The starting design was a helical minibinder of 63 residues, modelled with its first helix lying against a DUF4304 domain-containing protein from an unclassified Mesorhizobium. All structures and effects on binding described here came from computation, not experiment.

Target sequence: MSMDKKELTYLLNDELSRYGFRKKSTTWYRDLQESLQVVDLQKSNFSNLFYANICCVPGGMSVDGLPTPKENKCPIRIRLDSAFPKNKIEIQKALDLDSKEITDDDRATMISIFLRELILPFLENLKDLKNIKHSIESGLLDNGMVYVSAKKFLGISI

Starting binder sequence: SDDEDAEEKQRQVNALLDDLEYELLKLAFAVEQALDPEAVDKAFEIFDRAAEEIKQEIKEVLQ

The two are predicted to dock like this:
């Protein structure tokens, strides 16, 4: 019996909760005051492959007046494998619940590594307004989506 | 086996469909954020040409 969505969600929650994230369904939130940070688990429309989305709401911006906005409403968002294209195959292998190429123990190890070495360091670049602005200007988010309203809020030339 | 090979190719096609969906979402988002109507018209012209070229190439391969 292979890992299912519930077990994958539990595995992510066990790791993310150690770093101050709190879960709502399959979305994790950490409010650093100047940055609401979001990690979201999204299932493929075509398979049991999953994607991790990294999102951010700059402190002081409102998203429909909600304290925990859905991933697709966040004004800054990027899919993990688009943020780290060199790791795309490994990321997909870890998050593909239809694959038999790795054991569940190997999957858990790979996810822990991606959280510690990719997701959390990426989120450090988005920890406050100054870092969010710099990250947008330097191209860190070029493979994702950044709303014009977020650029205006941060004083970034459009 | 041939069955395992077919399953792996289907997984690759599904992952490609996910990537295309994400790229189209990013393009639709970029067009929506553009304030220049001429840029929007150009984007639709490019899409129409690319879609037609893709259809013709796939038909030739599938003959």
């Amino acid at each position: 019996m292979s890992m299912d969505k519930k077990e994958l969600t539990y595995l992510l929650n066990d790791e993310l909760s150690r770093y101050g994230f709190r879960k709502k369904s399959t979305t994790w939130y950490r409010d650093l005051q100047e940055s609401l940070q979001v990690v979201d688990l999204q299932k493929s429309n075509f398979s049991n492959l999953f994607y991790a989305n990294i999102c951010c709401v700059p402190g002081g911006m409102s998203v429909d007046g909600l304290p925990t906005p859905k991933e697709n409403k966040c004004p800054i968002r990027i899919r993990l494998d688009s943020a780290f294209p060199k790791n795309k195959i490994e990321i997909q292998k870890a998050l593909d619940l239809d694959s038999k190429e790795i054991t569940d123990d190997d999957r858990a190890t790979m996810i822990s590594i991606f959280l510690r070495e990719l997701i959390l360091p990426f989120l450090e670049n988005l920890k406050d307004l100054k870092n969010i602005k710099h990250s947008i200007e330097s191209g860190l988010l070029d493979n994702g989506m950044v709303y014009v309203s977020a650029k205006k809020f941060l004083g970034i030339s459009i | 086996s041939d069955d395992e090979d077919a399953e792996e190719k289907q997984r690759q096609v599904n992952a490609l469909l996910d990537d295309l969906e994400y790229e189209l979402l990013k393009l639709a988002f970029a067009v929506e954020q553009a304030l220049d109507p001429e840029a929007v018209d150009k984007a639709f012209e490019i899409f129409d040409r690319a879609a037609e070229e893709i259809k013709q190439e796939i038909k030739e391969v599938l003959q």

Along that helix, binder N14 and L17 rested against target F46. Binder D18 hydrogen-bonded to target S44 and Y51, while binder D19 formed salt bridges with target R79 and K88. Farther on, binder Y22, L25, K26, F29 and Q33 lined the target stretch from N143 to V148. Each candidate was built from, and compared with, the best design so far, called the reference.

By the model's reckoning, the D18Y+D19E candidate was a far weaker binder than the starting design. It could not be placed reliably on the target, so its contacts were unknown. A bulky ring may have fitted poorly where D18 had bonded to target S44 and Y51, although lengthening the neighbouring acid could also have contributed.

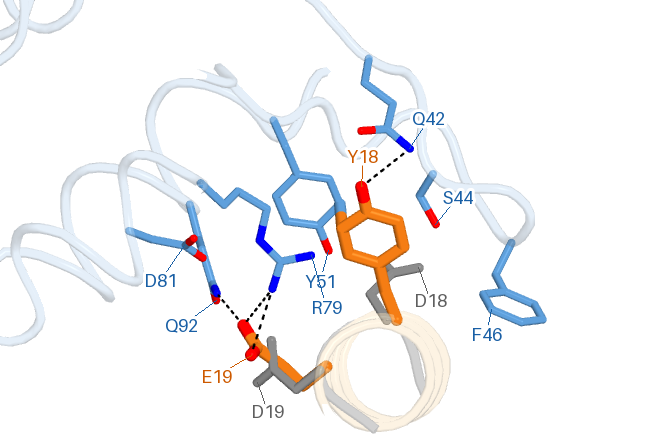
D18Y+D19E near target S44, Y51 and R79, with old side chains in gray, new ones in orange and target residues in blue. Each close-up shows one of several predicted models, with close polar atoms joined by dashes; only those that persist from model to model count as bonds in the text.

When L17K+A28Q+P37M was introduced into the starting design, predicted binding improved. K17 lay against target F46 as leucine had, which lysine's long hydrocarbon stem allows. Q28 made no lasting target contact, while M37, on the second helix, reached target V148 and I158. Binder D18 lost a backbone hydrogen bond with target R79. The added nonpolar contact may have helped in this setting, but no single replacement could be credited. This candidate became the reference.

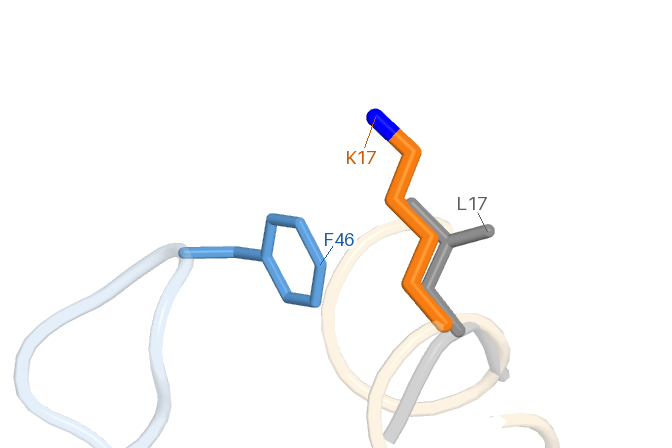
L17K beside target F46.

The K17I+E21Y candidate was expected to bind more weakly than the reference. Both positions still touched target F46, but tyrosine lacked the hydrogen bond from E21 to target N45, and binder M37 left target V148 and I158. More hydrophobic side chains around the target's ring apparently did not make up for these losses.

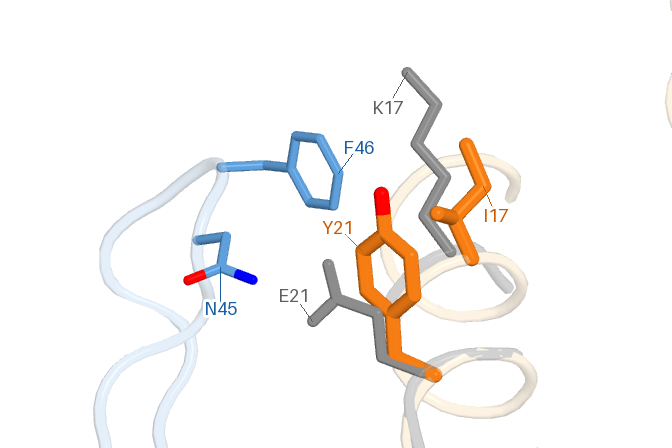
K17I+E21Y with target N45 and F46.

The predicted consequence of E8H+D19N was weakened binding. H8 removed a negative charge from the vicinity of target E101, which it only grazed. N19 still reached target R79 and K88, but through hydrogen bonds instead of salt bridges. Asparagine is nearly the size of aspartate, so the lost charge attraction plausibly outweighed any relief of repulsion.

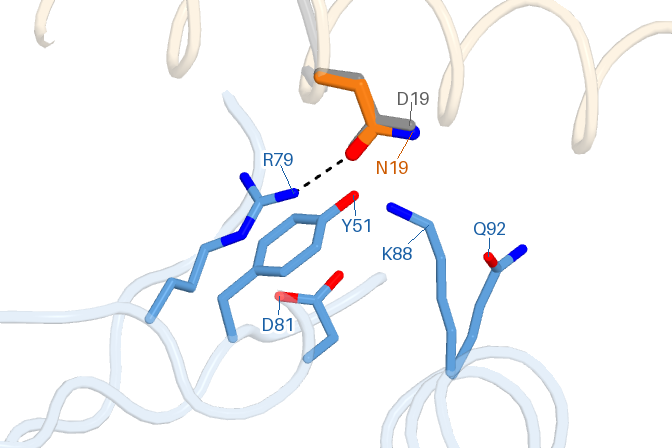
D19N among target R79, D81 and K88.

The model rated A15V+Y22D a much weaker binder than the reference. No dependable arrangement of the complex emerged. In the reference, A15 had only brushed the target, whereas Y22 had lain against target R79 and M145 and hydrogen-bonded to the R79 backbone. A short acid could hardly do the work of that ring and hydroxyl, making Y22D the likelier cause.

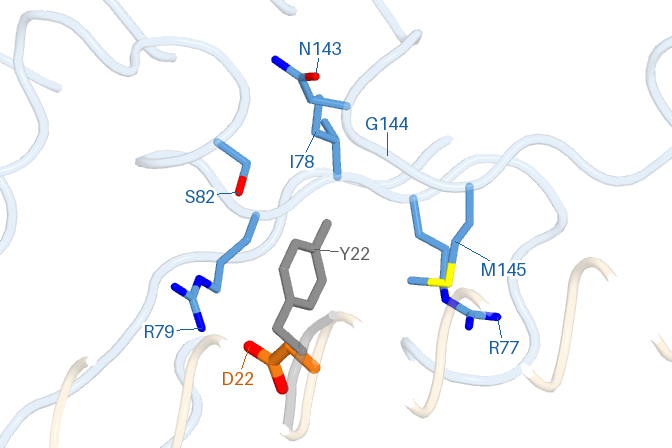
Y22D, laid onto the earlier design's pose, near target R79 and M145.

With A15Y+K17N+D19E in the reference, computed binding was weakened. Despite its size, Y15 barely met target L49 and Y51. N17 stayed against target F46, and E19 kept both salt bridges. The clearest loss lay elsewhere, as binder M37 parted from target V148 and I158. Contacts at the replaced positions did little to explain the result.

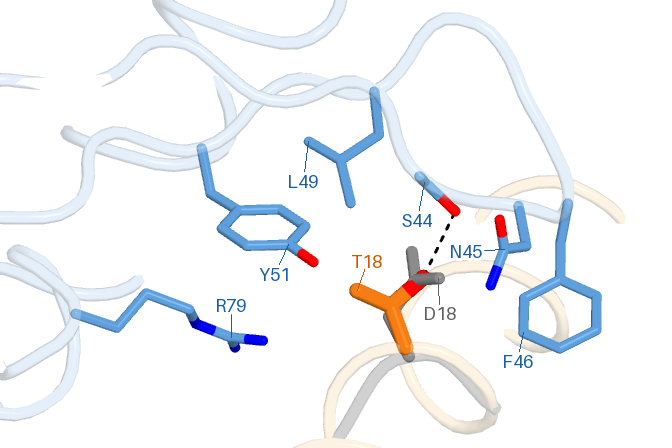
D18T with target S44, Y51 and R79.

The candidate that came immediately before that one, D18T+F29N, was expected to bind far more weakly than the same reference. T18 kept the hydrogen bond to target S44 and gained a backbone bond with target R79, but lost the bond to target Y51. N29 touched target M145 and Y147 but, unlike phenylalanine, missed V146. New contacts from binder R11 to target D98 and binder D19 to target Q92 apparently could not offset giving up both a carboxylate and a broad nonpolar ring. Neither candidate was kept.

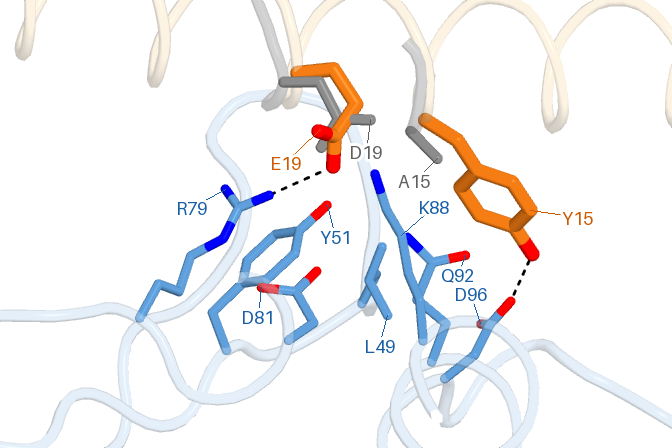
A15Y+D19E near target L49, Y51, R79 and K88.

The modelled consequence of E21D+Y22F+L25R was greatly weakened binding. The candidate's position on the target was too uncertain to assign contacts. The replacements shortened the acid that had reached target N45, removed the tyrosine hydroxyl near the backbone of target R79, and put a charge where leucine had met target M145. Any of these could have been costly.

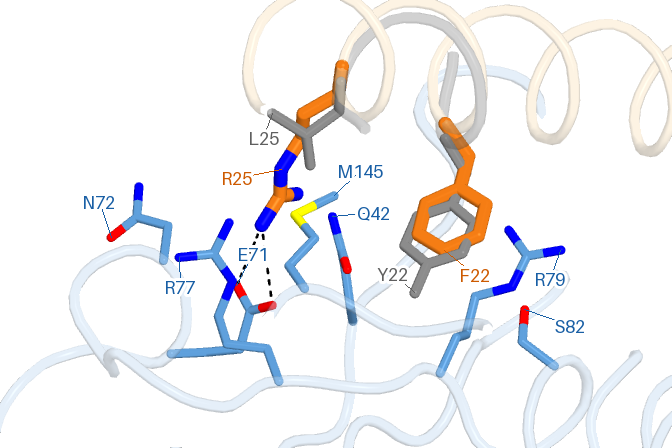
Y22F+L25R with target R77, R79 and M145.

By the model's reckoning, A50K+Q63S was a far stronger binder than the reference. Neither position 50, in the second helix, nor position 63, at the chain's end, held a steady target contact before or after. Binder R11 settled against target D98, while binder M37 lost target V148 and I158, which suggested that those methionine contacts were dispensable. These shifts did not explain so large a gain. Both replacements were carried forward in the new reference.

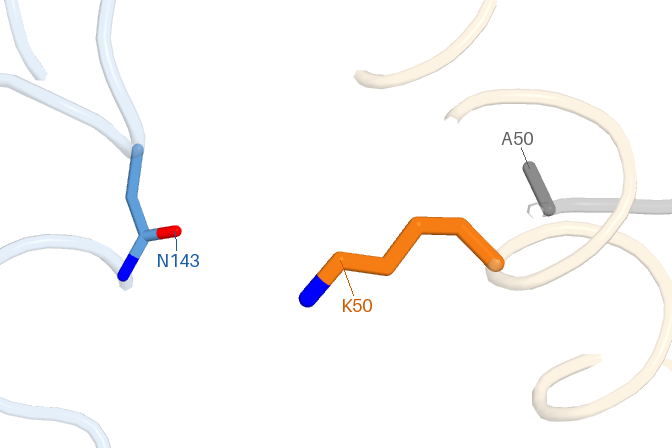
A50K near target N143, with the old binder laid onto the new pose.

When D19K+F29M entered this reference, predicted binding fell sharply. Reversing the charge at position 19 removed both salt bridges and set a lysine near the positive K88 of the target. M29 retained target M145 and Y147 but lost V146, and binder R11 left target D98. Repulsion and poorer nonpolar coverage may both have contributed.

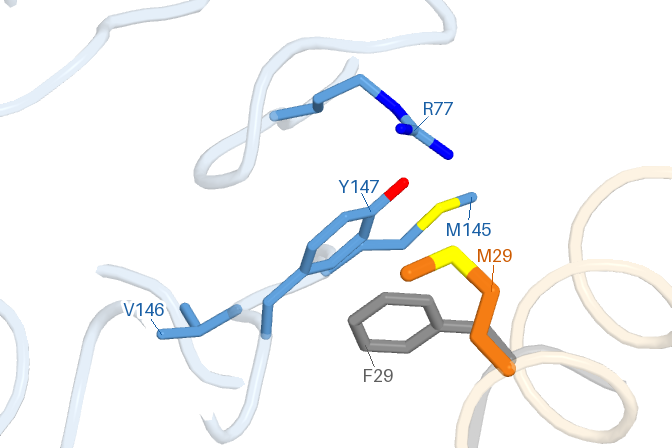
F29M beside target M145, V146 and Y147.

The E8M+D18Y+F29M candidate was expected to show much weaker binding than the reference. Y18 touched target S44, F46 and Y51, but traded aspartate's two hydrogen bonds for one to target Q42. M29 again missed target V146. M8 rested against target E101 without charge repulsion, and binder R11 gained a salt bridge to target D96, yet these gains seemed unable to compensate.

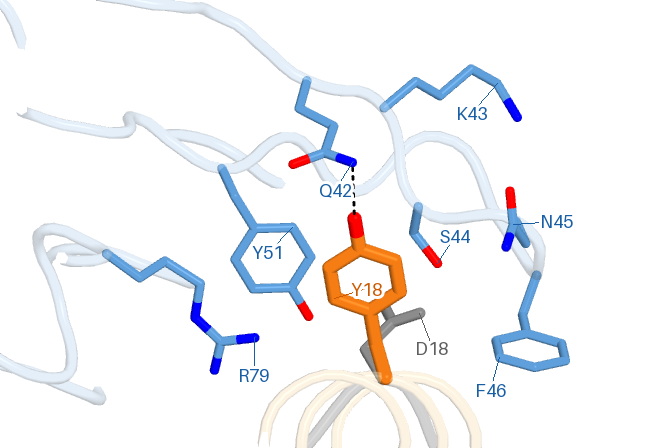
D18Y among target Q42, S44, F46 and Y51.

The computed consequence of K17L+Q33Y was a large loss of binding. Position 17 returned to its original leucine and remained against target F46. Q33 had fitted against target Y147 and V148 and hydrogen-bonded to the V148 backbone, whereas Y33 scarcely reached either residue. Binder R11 also lost target D98. A flexible amide probably suited this site better than a rigid ring, though removing the lysine may have mattered too.

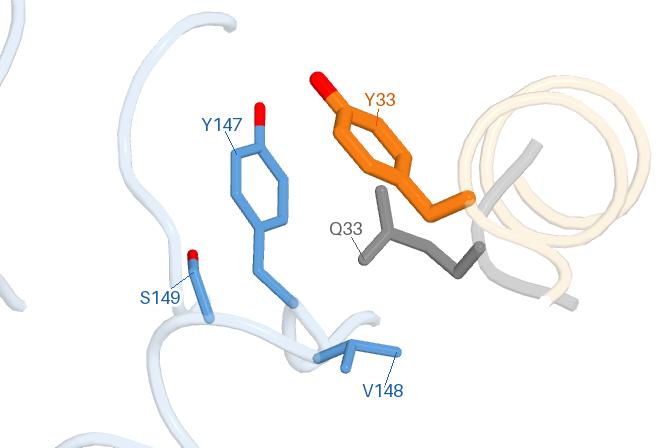
Q33Y beside target Y147, V148 and S149.

The model judged A30G+M37E about as good a binder as the reference. Neither position engaged the target consistently, before or after. That probably explained why a new charge and a glycine, which tends to loosen helices, were tolerated together. The reference was retained.

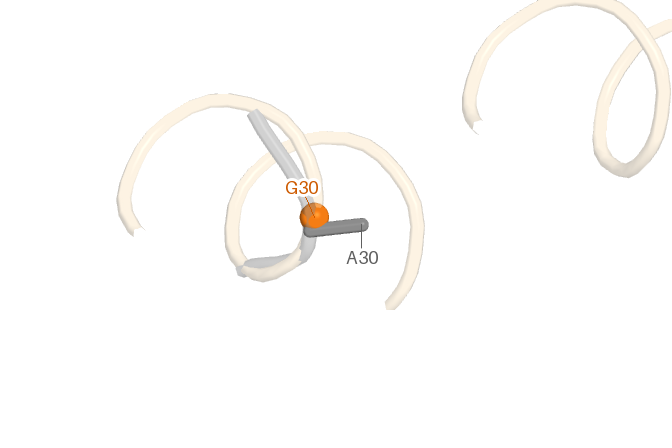
A30G, with no target residue close enough to be drawn.

When R11K+K17E was introduced, modelled binding weakened. K11 formed a salt bridge with target D96 in place of arginine's contact with target D98, and E17 still lay against target F46. The lost arginine contact or the charge reversal at position 17 may have cost more than the new ion pair supplied.

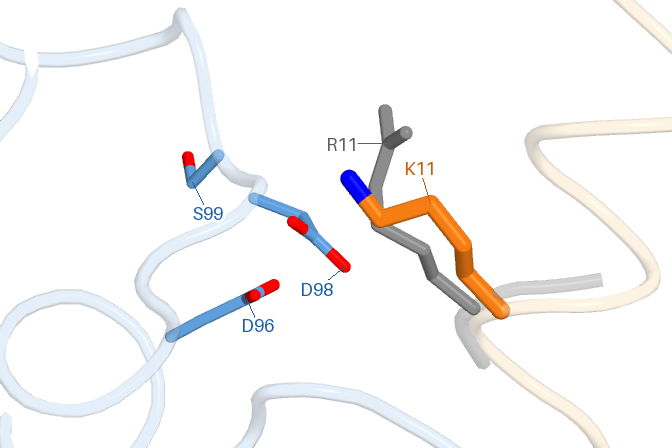
R11K near target D96, D98 and S99.

The A15I+K17L+D19E candidate was predicted to bind far more weakly than the reference. I15 made closer contact with target L49, and L17 kept target F46. E19 held the salt bridge to target K88 but lost the one to target R79, while binder R11 switched from target D98 to a salt bridge with target D96. The longer acid may have been poorly positioned here, although its effect could not be separated from the others.

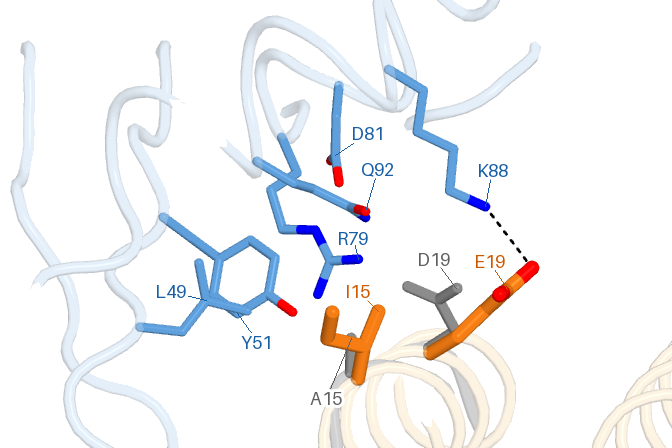
A15I+D19E with target L49, R79 and K88.

The predicted consequence of M37E+I46T was essentially preserved binding. Both positions lay in the second helix, and neither the old nor the new side chains made persistent target contacts. Making them more polar presumably left the interface undisturbed, and the reference stood.

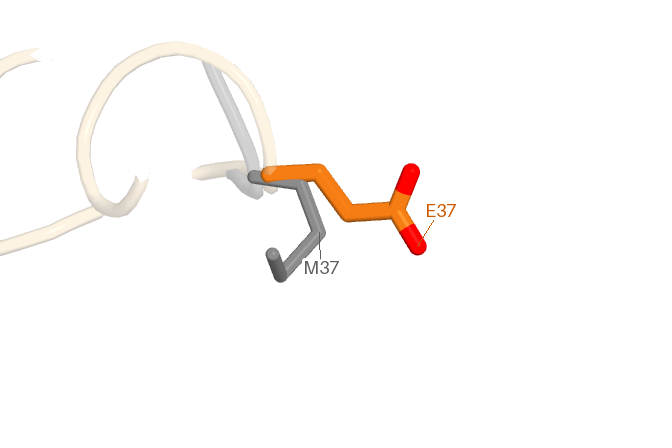
M37E, with no target residue near enough to appear.

The best design overall therefore carried L17K+A28Q+P37M+A50K+Q63S. Its interface was modelled with confidence, and its predicted binding was far stronger than that of the starting design.

Final binder sequence: SDDEDAEEKQRQVNALKDDLEYELLKLQFAVEQALDMEAVDKAFEIFDRKAEEIKQEIKEVLS

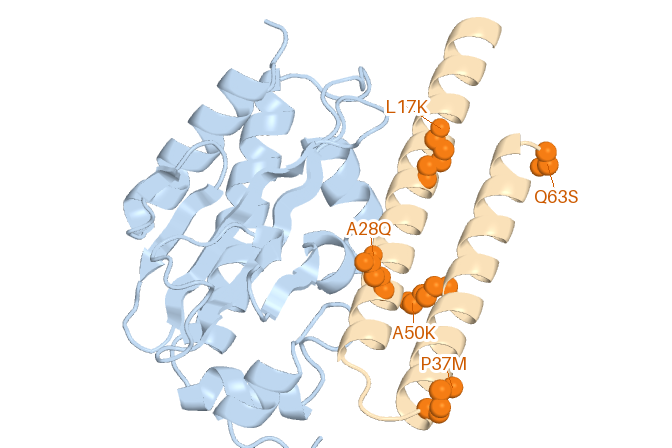
The whole final complex, with the target in pale blue, the binder in pale orange and side chains that differ from the start as orange spheres.

The predictions favored a helix that presented a polar patch followed by a largely nonpolar one, although every candidate combined replacements, so preferences at single positions remained inferences. In the polar patch, they favored short acids at binder positions 18 and 19, one bonding to target S44 and Y51 and the other pairing with target R79 and K88, along with binder E21 reaching target N45. Around target M145 to V148, they favored binder Y22 for its ring and hydroxyl, L25 and F29 for nonpolar coverage, and Q33 for its bond to the target backbone. Lysine at binder position 17, beside target F46, was worth keeping, since every candidate that replaced it fared worse.

The changes to avoid were enlarging or neutralizing the two aspartates, reversing the charge at position 19, removing the rings at 22 and 29, and putting tyrosine at 21 or 33. Binder positions 30, 37 and 46 appeared tolerant. Both predicted gains came with the central side chains intact and with replacements mostly outside the original contact surface, the larger from the pair K50 and S63.